Interviewer: The target is a DUF3805 domain-containing protein from Exiguobacterium, or possibly one domain of it: MKEYEIDGWFRLTYPEHYEYSEEEDYVSFYSTEADAQGTLQISIYESEDSQEPKQSAMSELNTFLGEFPIDVKIAPSITTETSNMTTAYASGIEDGMHLDVWSLTDGKRLLFLTYVADQVTNEKMEIESIIDSIEWT

The starting binder is an 86-residue minibinder: MSEEERTPEEVEALVRRRFREILREGREEGKTPREIYEELLEEAREMLERYPAELGASGASFRQRQRGAALIIARWSDSEFTLRPR

This is the structural model for those sequences.
Amino acid sequence: MKEYEIDGWFRLTYPEHYEYSEEEDYVSFYSTEADAQGTLQISIYESEDSQEPKQSAMSELNTFLGEFPIDVKIAPSITTETSNMTTAYASGIEDGMHLDVWSLTDGKRLLFLTYVADQVTNEKMEIESIIDSIEWT
Amino acid sequence: MSEEERTPEEVEALVRRRFREILREGREEGKTPREIYEELLEEAREMLERYPAELGASGASFRQRQRGAALIIARWSDSEFTLRPR
């Protein structure tokens, strides 16, 4: 497992056969193997005031799903709550492509994650492992 | 060899710069997030047509990355959270 960190924000681990590409507004993670199926992308947000984490995580997904032509298959719901991280998840299809979306927040910081793939694959288990490894720093 | 001055990475960087331009202009013109998203996807399609050698080997992966990128970029927060660039 390799480690990725944005100093003062978060860290995660990802498989050896993955690479990442940094952009101004997000970072992408993807398999370099020939059977790669999709791309995980992570963007960072911050609030000036503390927000209620469950409401915020849910609201970000509901707003996102309402803005774009996504055929929602799994409606937003809270999947994880810890002392410093609340996670909401939803899933759907957009223009024939599989889309998973997550919102992770502590009420002040929020990560918005998307996984876009041609189809649902075993790769998703690796993506979920990456997401489960995320910790604030 | 310097004859291939456009690497796949350089072409993708050009796509990202075009995405930023489309976003900025769309916001100034008052376009909705969905309108901006659709323009970003059209630009990505046009870029793949223009640079098939540079993008074609990773065509499916390119479409996935650019669709995800277009969703992130076109999305703006109506919430208390503000995007933080890297």

What is the site like?

Designer: It is an acid-rich surface of strands, loops and helix, with a hydrophobic patch around target F64, F68, L99 and F112. The binder's fourth helix lies across it, and its tail runs along target I44 to E46. All structures and outcomes here are computed, with no experimental test. Swaps are always in the binder, and the partners named are the target's.

Interviewer: The first step swaps R to S at position 34, G to S at 68 and F to K at 81. R34 touches P69, G68 grazes Q41 and V116, and F81 nestles among Y45, S47, L110 and their neighbours. Is this a predicted improvement on the starting design, our incumbent?

Designer: No, a setback. S68 hydrogen-bonds to Q41 and T114, but S34 and K81 make only glancing contact, and tail backbone bonds to S47 and I44 disappear. A loosened tail may be responsible.

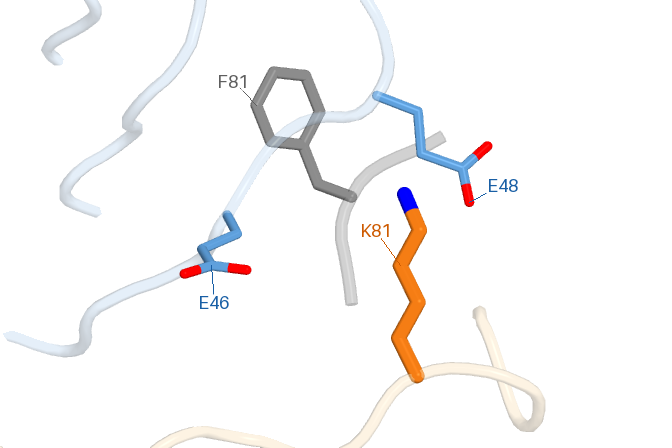
F to K at 81 near target E46 and E48, with the old binder overlaid on the new pose, the old side chain gray, the new orange and target residues blue. Throughout, dashed lines are the polar contacts of just the one model drawn; the description keeps to bonds found in a majority of the models.

Interviewer: Next, Q to L at 64 and F to R at 81. Q64 hydrogen-bonds to D118 and the Q37 backbone, and F81 occupies its niche by Y45. Predicted gain, loss or wash?

Designer: A wash, so the incumbent stays. L64 lies against M97 and V116, and R81 forms a salt bridge with E60. These may offset lost hydrogen bonds, including the tail's to E46 and S47.

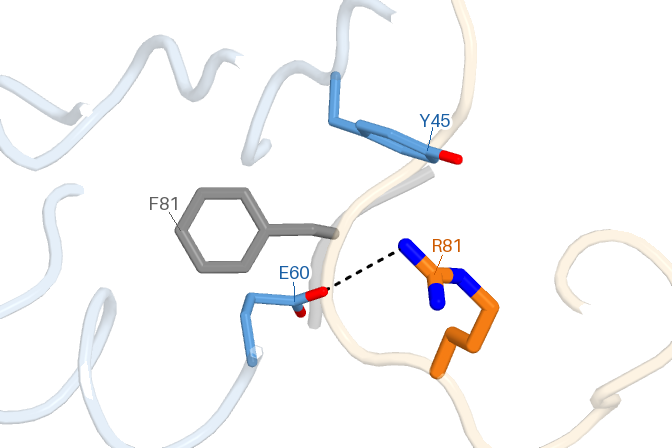
F to R at 81 with target Y45 and E60, the old binder overlaid on the new pose.

Interviewer: Would you expect L to I at 14 and T to R at 82 to destabilise the complex? L14 has no lasting partner, and T82 pairs backbones with E46.

Designer: No, stability likely stays the same. I14 also has no partner, and R82 keeps the pairing, which needs no particular side chain.

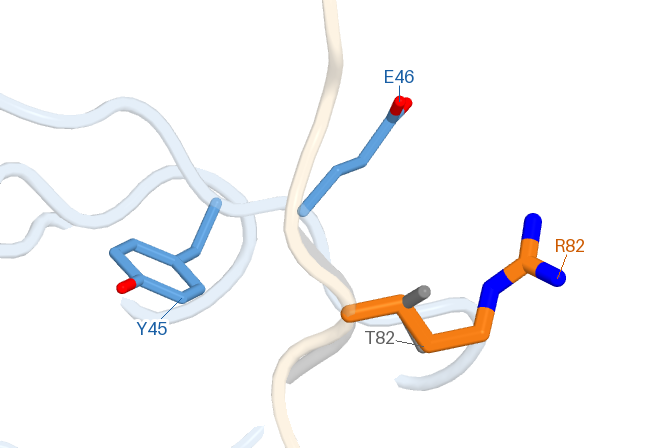
T to R at 82, beside target Y45 and E46.

Interviewer: Now R to K at both 67 and 86. R67 bridges to E94 and D95, while R86 bridges to E22 and hydrogen-bonds to Y4. Should that help the binder engage?

Designer: Predicted engagement seems unaffected. The Y4 bond goes, but the lysines keep the salt bridges, suggesting that positive charge is enough here.

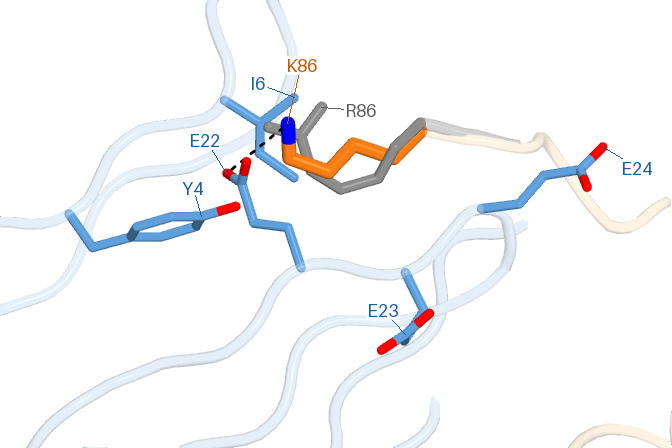
R to K at 86, with target Y4, I6 and E22 to E24.

Interviewer: Take L to A at 71 and E to M at 80. L71 sits against F64, F68 and L99, while E80 touches Q51 and bonds to S47 through its backbone. Is that predicted to beat the incumbent?

Designer: No, it does worse, and the binder cannot be placed reliably. Alanine probably underfills the hydrophobic patch, but without trustworthy contacts that is a guess, and M80 could contribute.

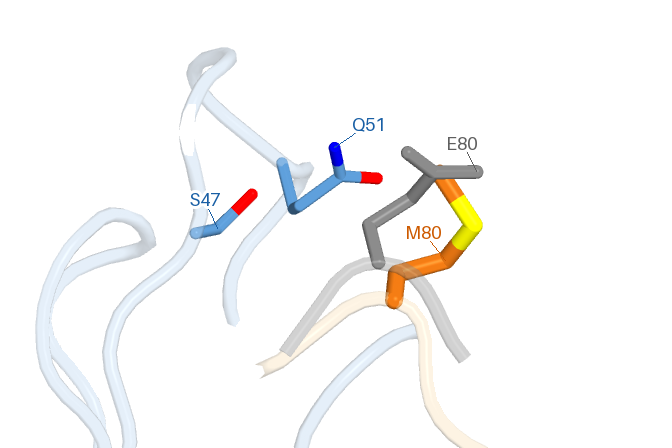
E to M at 80, with target S47 and Q51.

Interviewer: Quick check on I to S at 72 and P to F at 85, where I72 contacts Y26 and Q41, and P85 contacts E24. Predicted gain, loss or wash?

Designer: Loss. F85 spreads over I6, Y26 and I44, but binder R86 loses its bridge to E22, and little S72 only skims the surface. Either could outweigh the added packing.

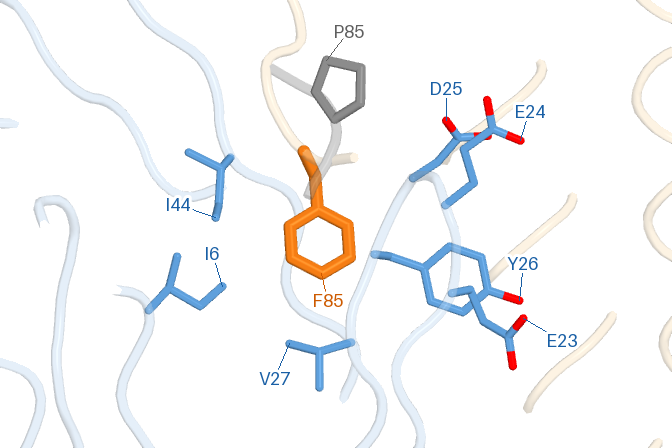
P to F at 85, among target I6, E23 to V27 and I44.

Interviewer: Would F to G at 81 and P to R at 85 be expected to destabilise the complex? Those are the ring by Y45 and the proline against E24.

Designer: No, predicted stability is about level. G81 holds nothing, R85 brushes I44, and the binder shifts, gaining a backbone bond from its R34 to E67. Despite its many contacts, F81 appears dispensable in this combination.

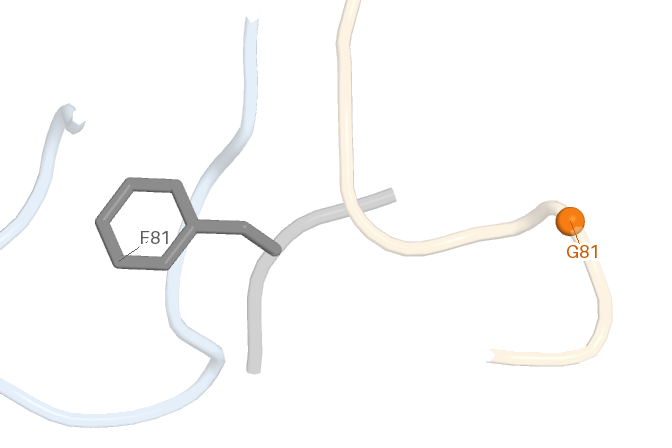
F to G at 81, with the old binder overlaid on the new pose and no target residue close enough to draw.

Interviewer: Then R to W at 34, F to Y at 81 and R to W at 84. R34 touches P69, F81 fills its niche, and R84 bridges to E46 while lying against W9 and I44. Should these help engagement?

Designer: No, they are predicted to hinder it. W34 still meets P69, but Y81 reaches less of the niche, W84 loses the bridge and the backbone pairing with I44, and the S47 bond goes. Larger rings may fit the tail's path poorly.

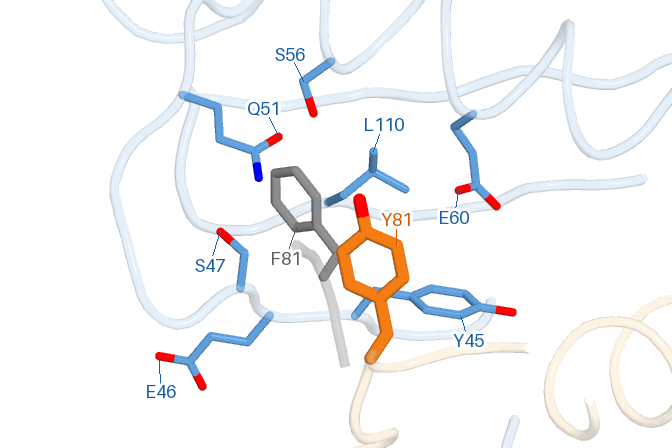
F to Y at 81, with target Y45 to S47, Q51, S56, E60 and L110.

Interviewer: Consider R to H at 65, R to K at 67 and R to V at 84. R65 touches T39 and bonds to Q41 by its backbone, R67 bridges to E94 and D95, and R84 to E46. A predicted improvement?

Designer: Yes, and all three carry forward in a new incumbent. H65 keeps the Q41 bond and K67 its bridges. V84 gives up its bridge but stays paired with I44 and nestles against W9 and Y45. Valine suits extended backbones, which may help, though no swap earns the credit alone.

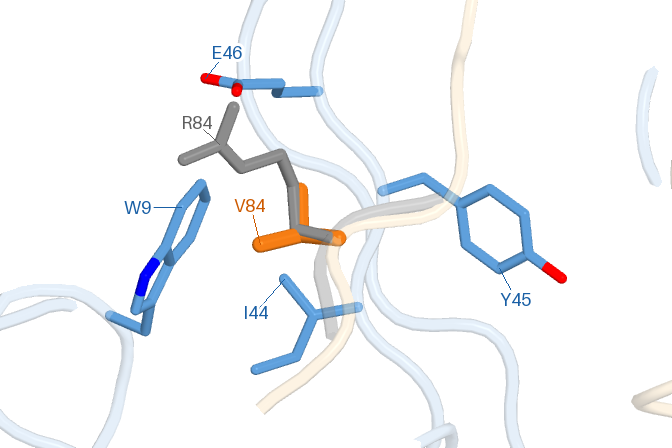
R to V at 84, against target W9 and I44 to E46.

Interviewer: Now Q to R at 64 and R to F at 75. Q64 here hydrogen-bonds to Q37 and T39. R75 bridges to E60, bonds to Y45 and lies over F64, F68 and F112. What's predicted: gain, loss or wash?

Designer: A large loss. R64 gains a bridge to D118, but F75 cannot pair with E60, and binder P33 leaves E67 and F68. Arginine at 75 plausibly suits a spot that is both aromatic and acidic.

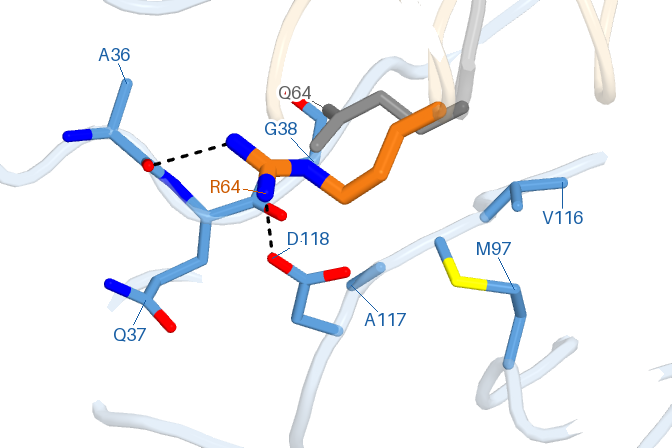
Q to R at 64, with target Q37, G38, M97 and V116 to D118.

Interviewer: Would you expect R to D at 20, R to V at 75 and F to K at 81 to destabilise the complex? R20 bridges to E24, R75 to E60, and F81 sits in its niche.

Designer: Yes, severely, in the model. D20 brings negative charge close to E23, V75 retains only F68, K81 only Y45, and the binder shifts. Repulsion and lost anchoring probably add up.

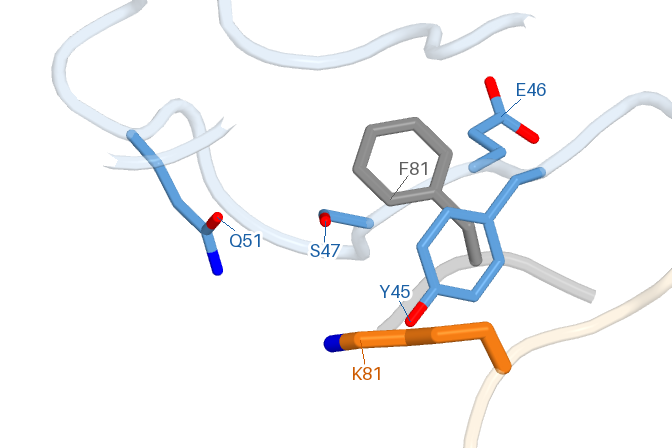
F to K at 81 with target Y45 to S47 and Q51, the old binder overlaid on the new pose.

Interviewer: What about W to S at 76 and L to P at 83? W76 has no consistent partner, and L83 touches D25 and Y45. Should they help engagement?

Designer: Yes, they are predicted to, and both join the incumbent. S76 hydrogen-bonds to E67 through side chain and backbone, while P83 keeps Y45, although binder R20 loses its bridge. The new bonds may explain it, or proline may stiffen the tail.

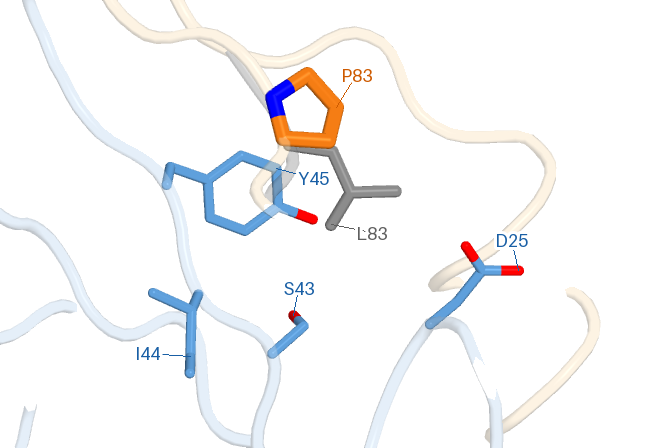
L to P at 83, near target D25 and S43 to Y45.

Interviewer: Next, E to R at 46 and P to R at 85. The binder's E46 has no regular partner, and P85 now just grazes E24. Is an improvement predicted?

Designer: No, it is roughly equal. R46 finds no partner either. R85 bridges to E24 and D25, but binder R86 loses packing against E22 and E24, perhaps cancelling the benefit.

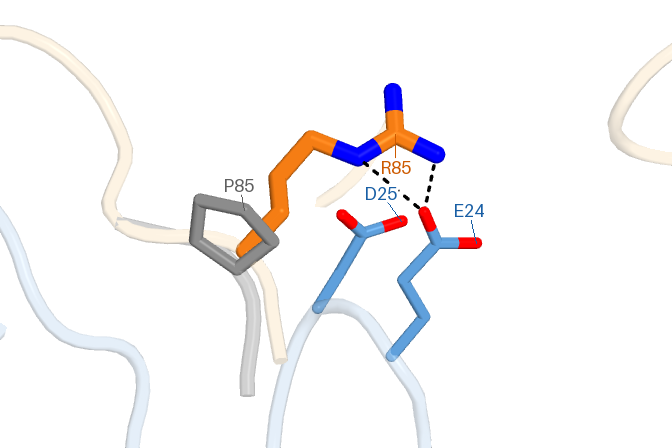
P to R at 85, with target E24 and D25.

Interviewer: Take Q to R at 64, R to F at 75 and E to S at 80. Q64 bonds to Q37 and D118, R75 to E60 and Y45, and E80's backbone to S47. Predicted gain, loss or wash?

Designer: Loss. R64 bridges to D118 and S80 bonds to E60, but F75 lacks arginine's polar links, and binder S76 lets go of E67. Binder D78 also nears E67, like charge against like. Position 75 is again a suspect, though it never changes alone.

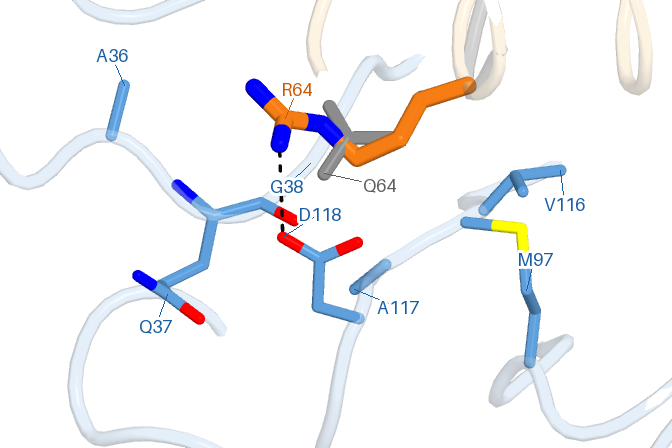
Q to R at 64, beside target Q37, G38, M97, A117 and D118.

Interviewer: Are A to M at 74 and T to V at 82 expected to destabilise the complex? A74 touches F68, and T82 pairs backbones with E46.

Designer: Yes, a large destabilisation is predicted. Both contacts survive, yet binder P33 loses E67 and F68, and binder Q64 its Q37 bond. Methionine may wedge the helices away from the target, but the contacts don't establish that.

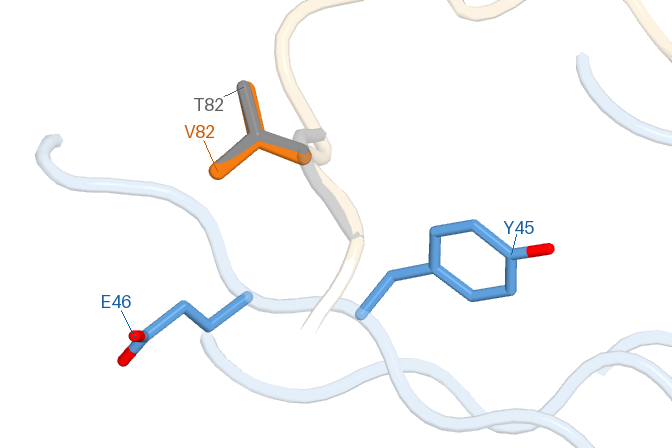
T to V at 82, beside target Y45 and E46.

Interviewer: Would E to R at 9 and E to S at 80 help engagement? E9 has no stable partner, and E80 meets S47 and Q51.

Designer: Engagement looks unchanged in the prediction. R9 makes no lasting contact, and S80 keeps both partners, presumably because the S47 bond uses the backbone.

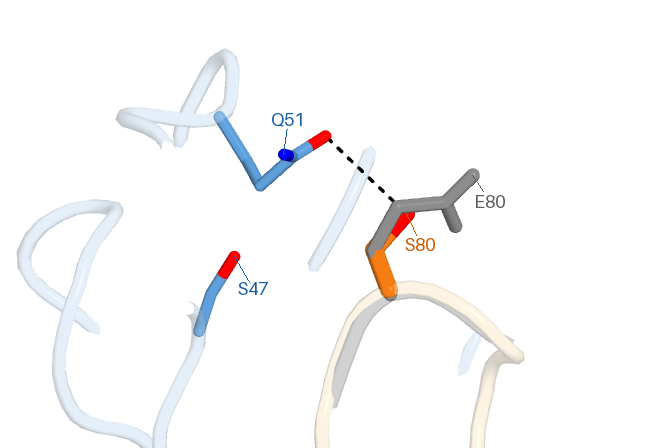
E to S at 80, near target S47 and Q51.

Interviewer: Then K to H at 67, I to W at 72 and T to F at 82. K67 bridges to E94 and D95, I72 contacts Y26 and Q41, and T82 pairs with E46. Is this predicted to improve on the incumbent?

Designer: No, it is far worse. F82 keeps the pairing, but mostly neutral H67 trades the bridges for a hydrogen bond to E94. W72 bonds to S43 and Y45, while binder R75 loses its own Y45 bond and binder P33 its contacts. Lost charge and crowding are plausible causes.

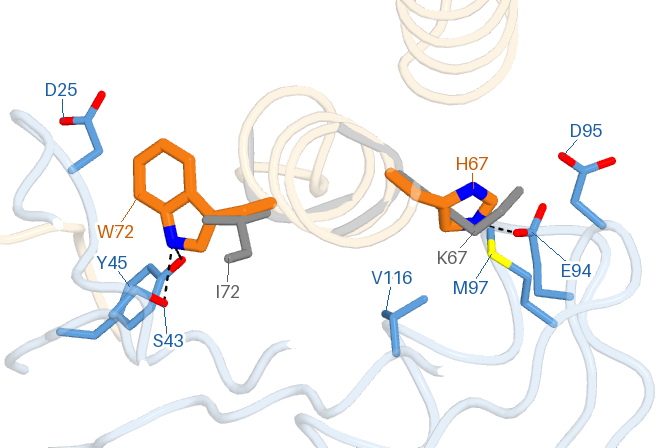
K to H at 67 and I to W at 72, with target D25, S43, Y45, E94, D95, M97 and V116.

Interviewer: Which design comes out best?

Designer: The incumbent carrying H65, K67, S76, P83 and V84, predicted to be far better than the start, with a confidently modelled interface: MSEEERTPEEVEALVRRRFREILREGREEGKTPREIYEELLEEAREMLERYPAELGASGASFRQHQKGAALIIARSSDSEFTPVPR

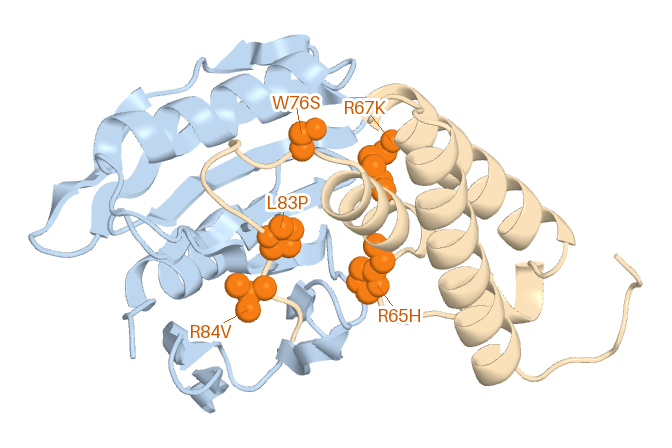
The final complex, with the target pale blue, the binder pale orange and side chains that differ from the start as orange spheres.

Interviewer: So what does this target want from a binder?

Designer: The predictions favor a snug hydrophobic centre: binder L71 against target F64, F68 and L99, medium-sized I72 against Y26, and small A74 against F68, with binder P33 and Y37 alongside. Around it they favor arginine at 75 for target E60 and Y45, lysine or arginine at 67 and 86 for the nearby acids, and a small hydrogen-bonding residue at 76 for E67. The tail does best paired by its backbone with target I44 and E46, with proline at 83 and valine at 84, while 80, 81 and 85 tolerate some change.

They disfavor shrinking 71 or 72, enlarging 72 or 74, replacing R75 with a hydrophobic residue, and placing acids near the target's own. Since the swaps come in groups, these preferences are inferences, and extra contacts or salt bridges alone do not ensure better predicted binding.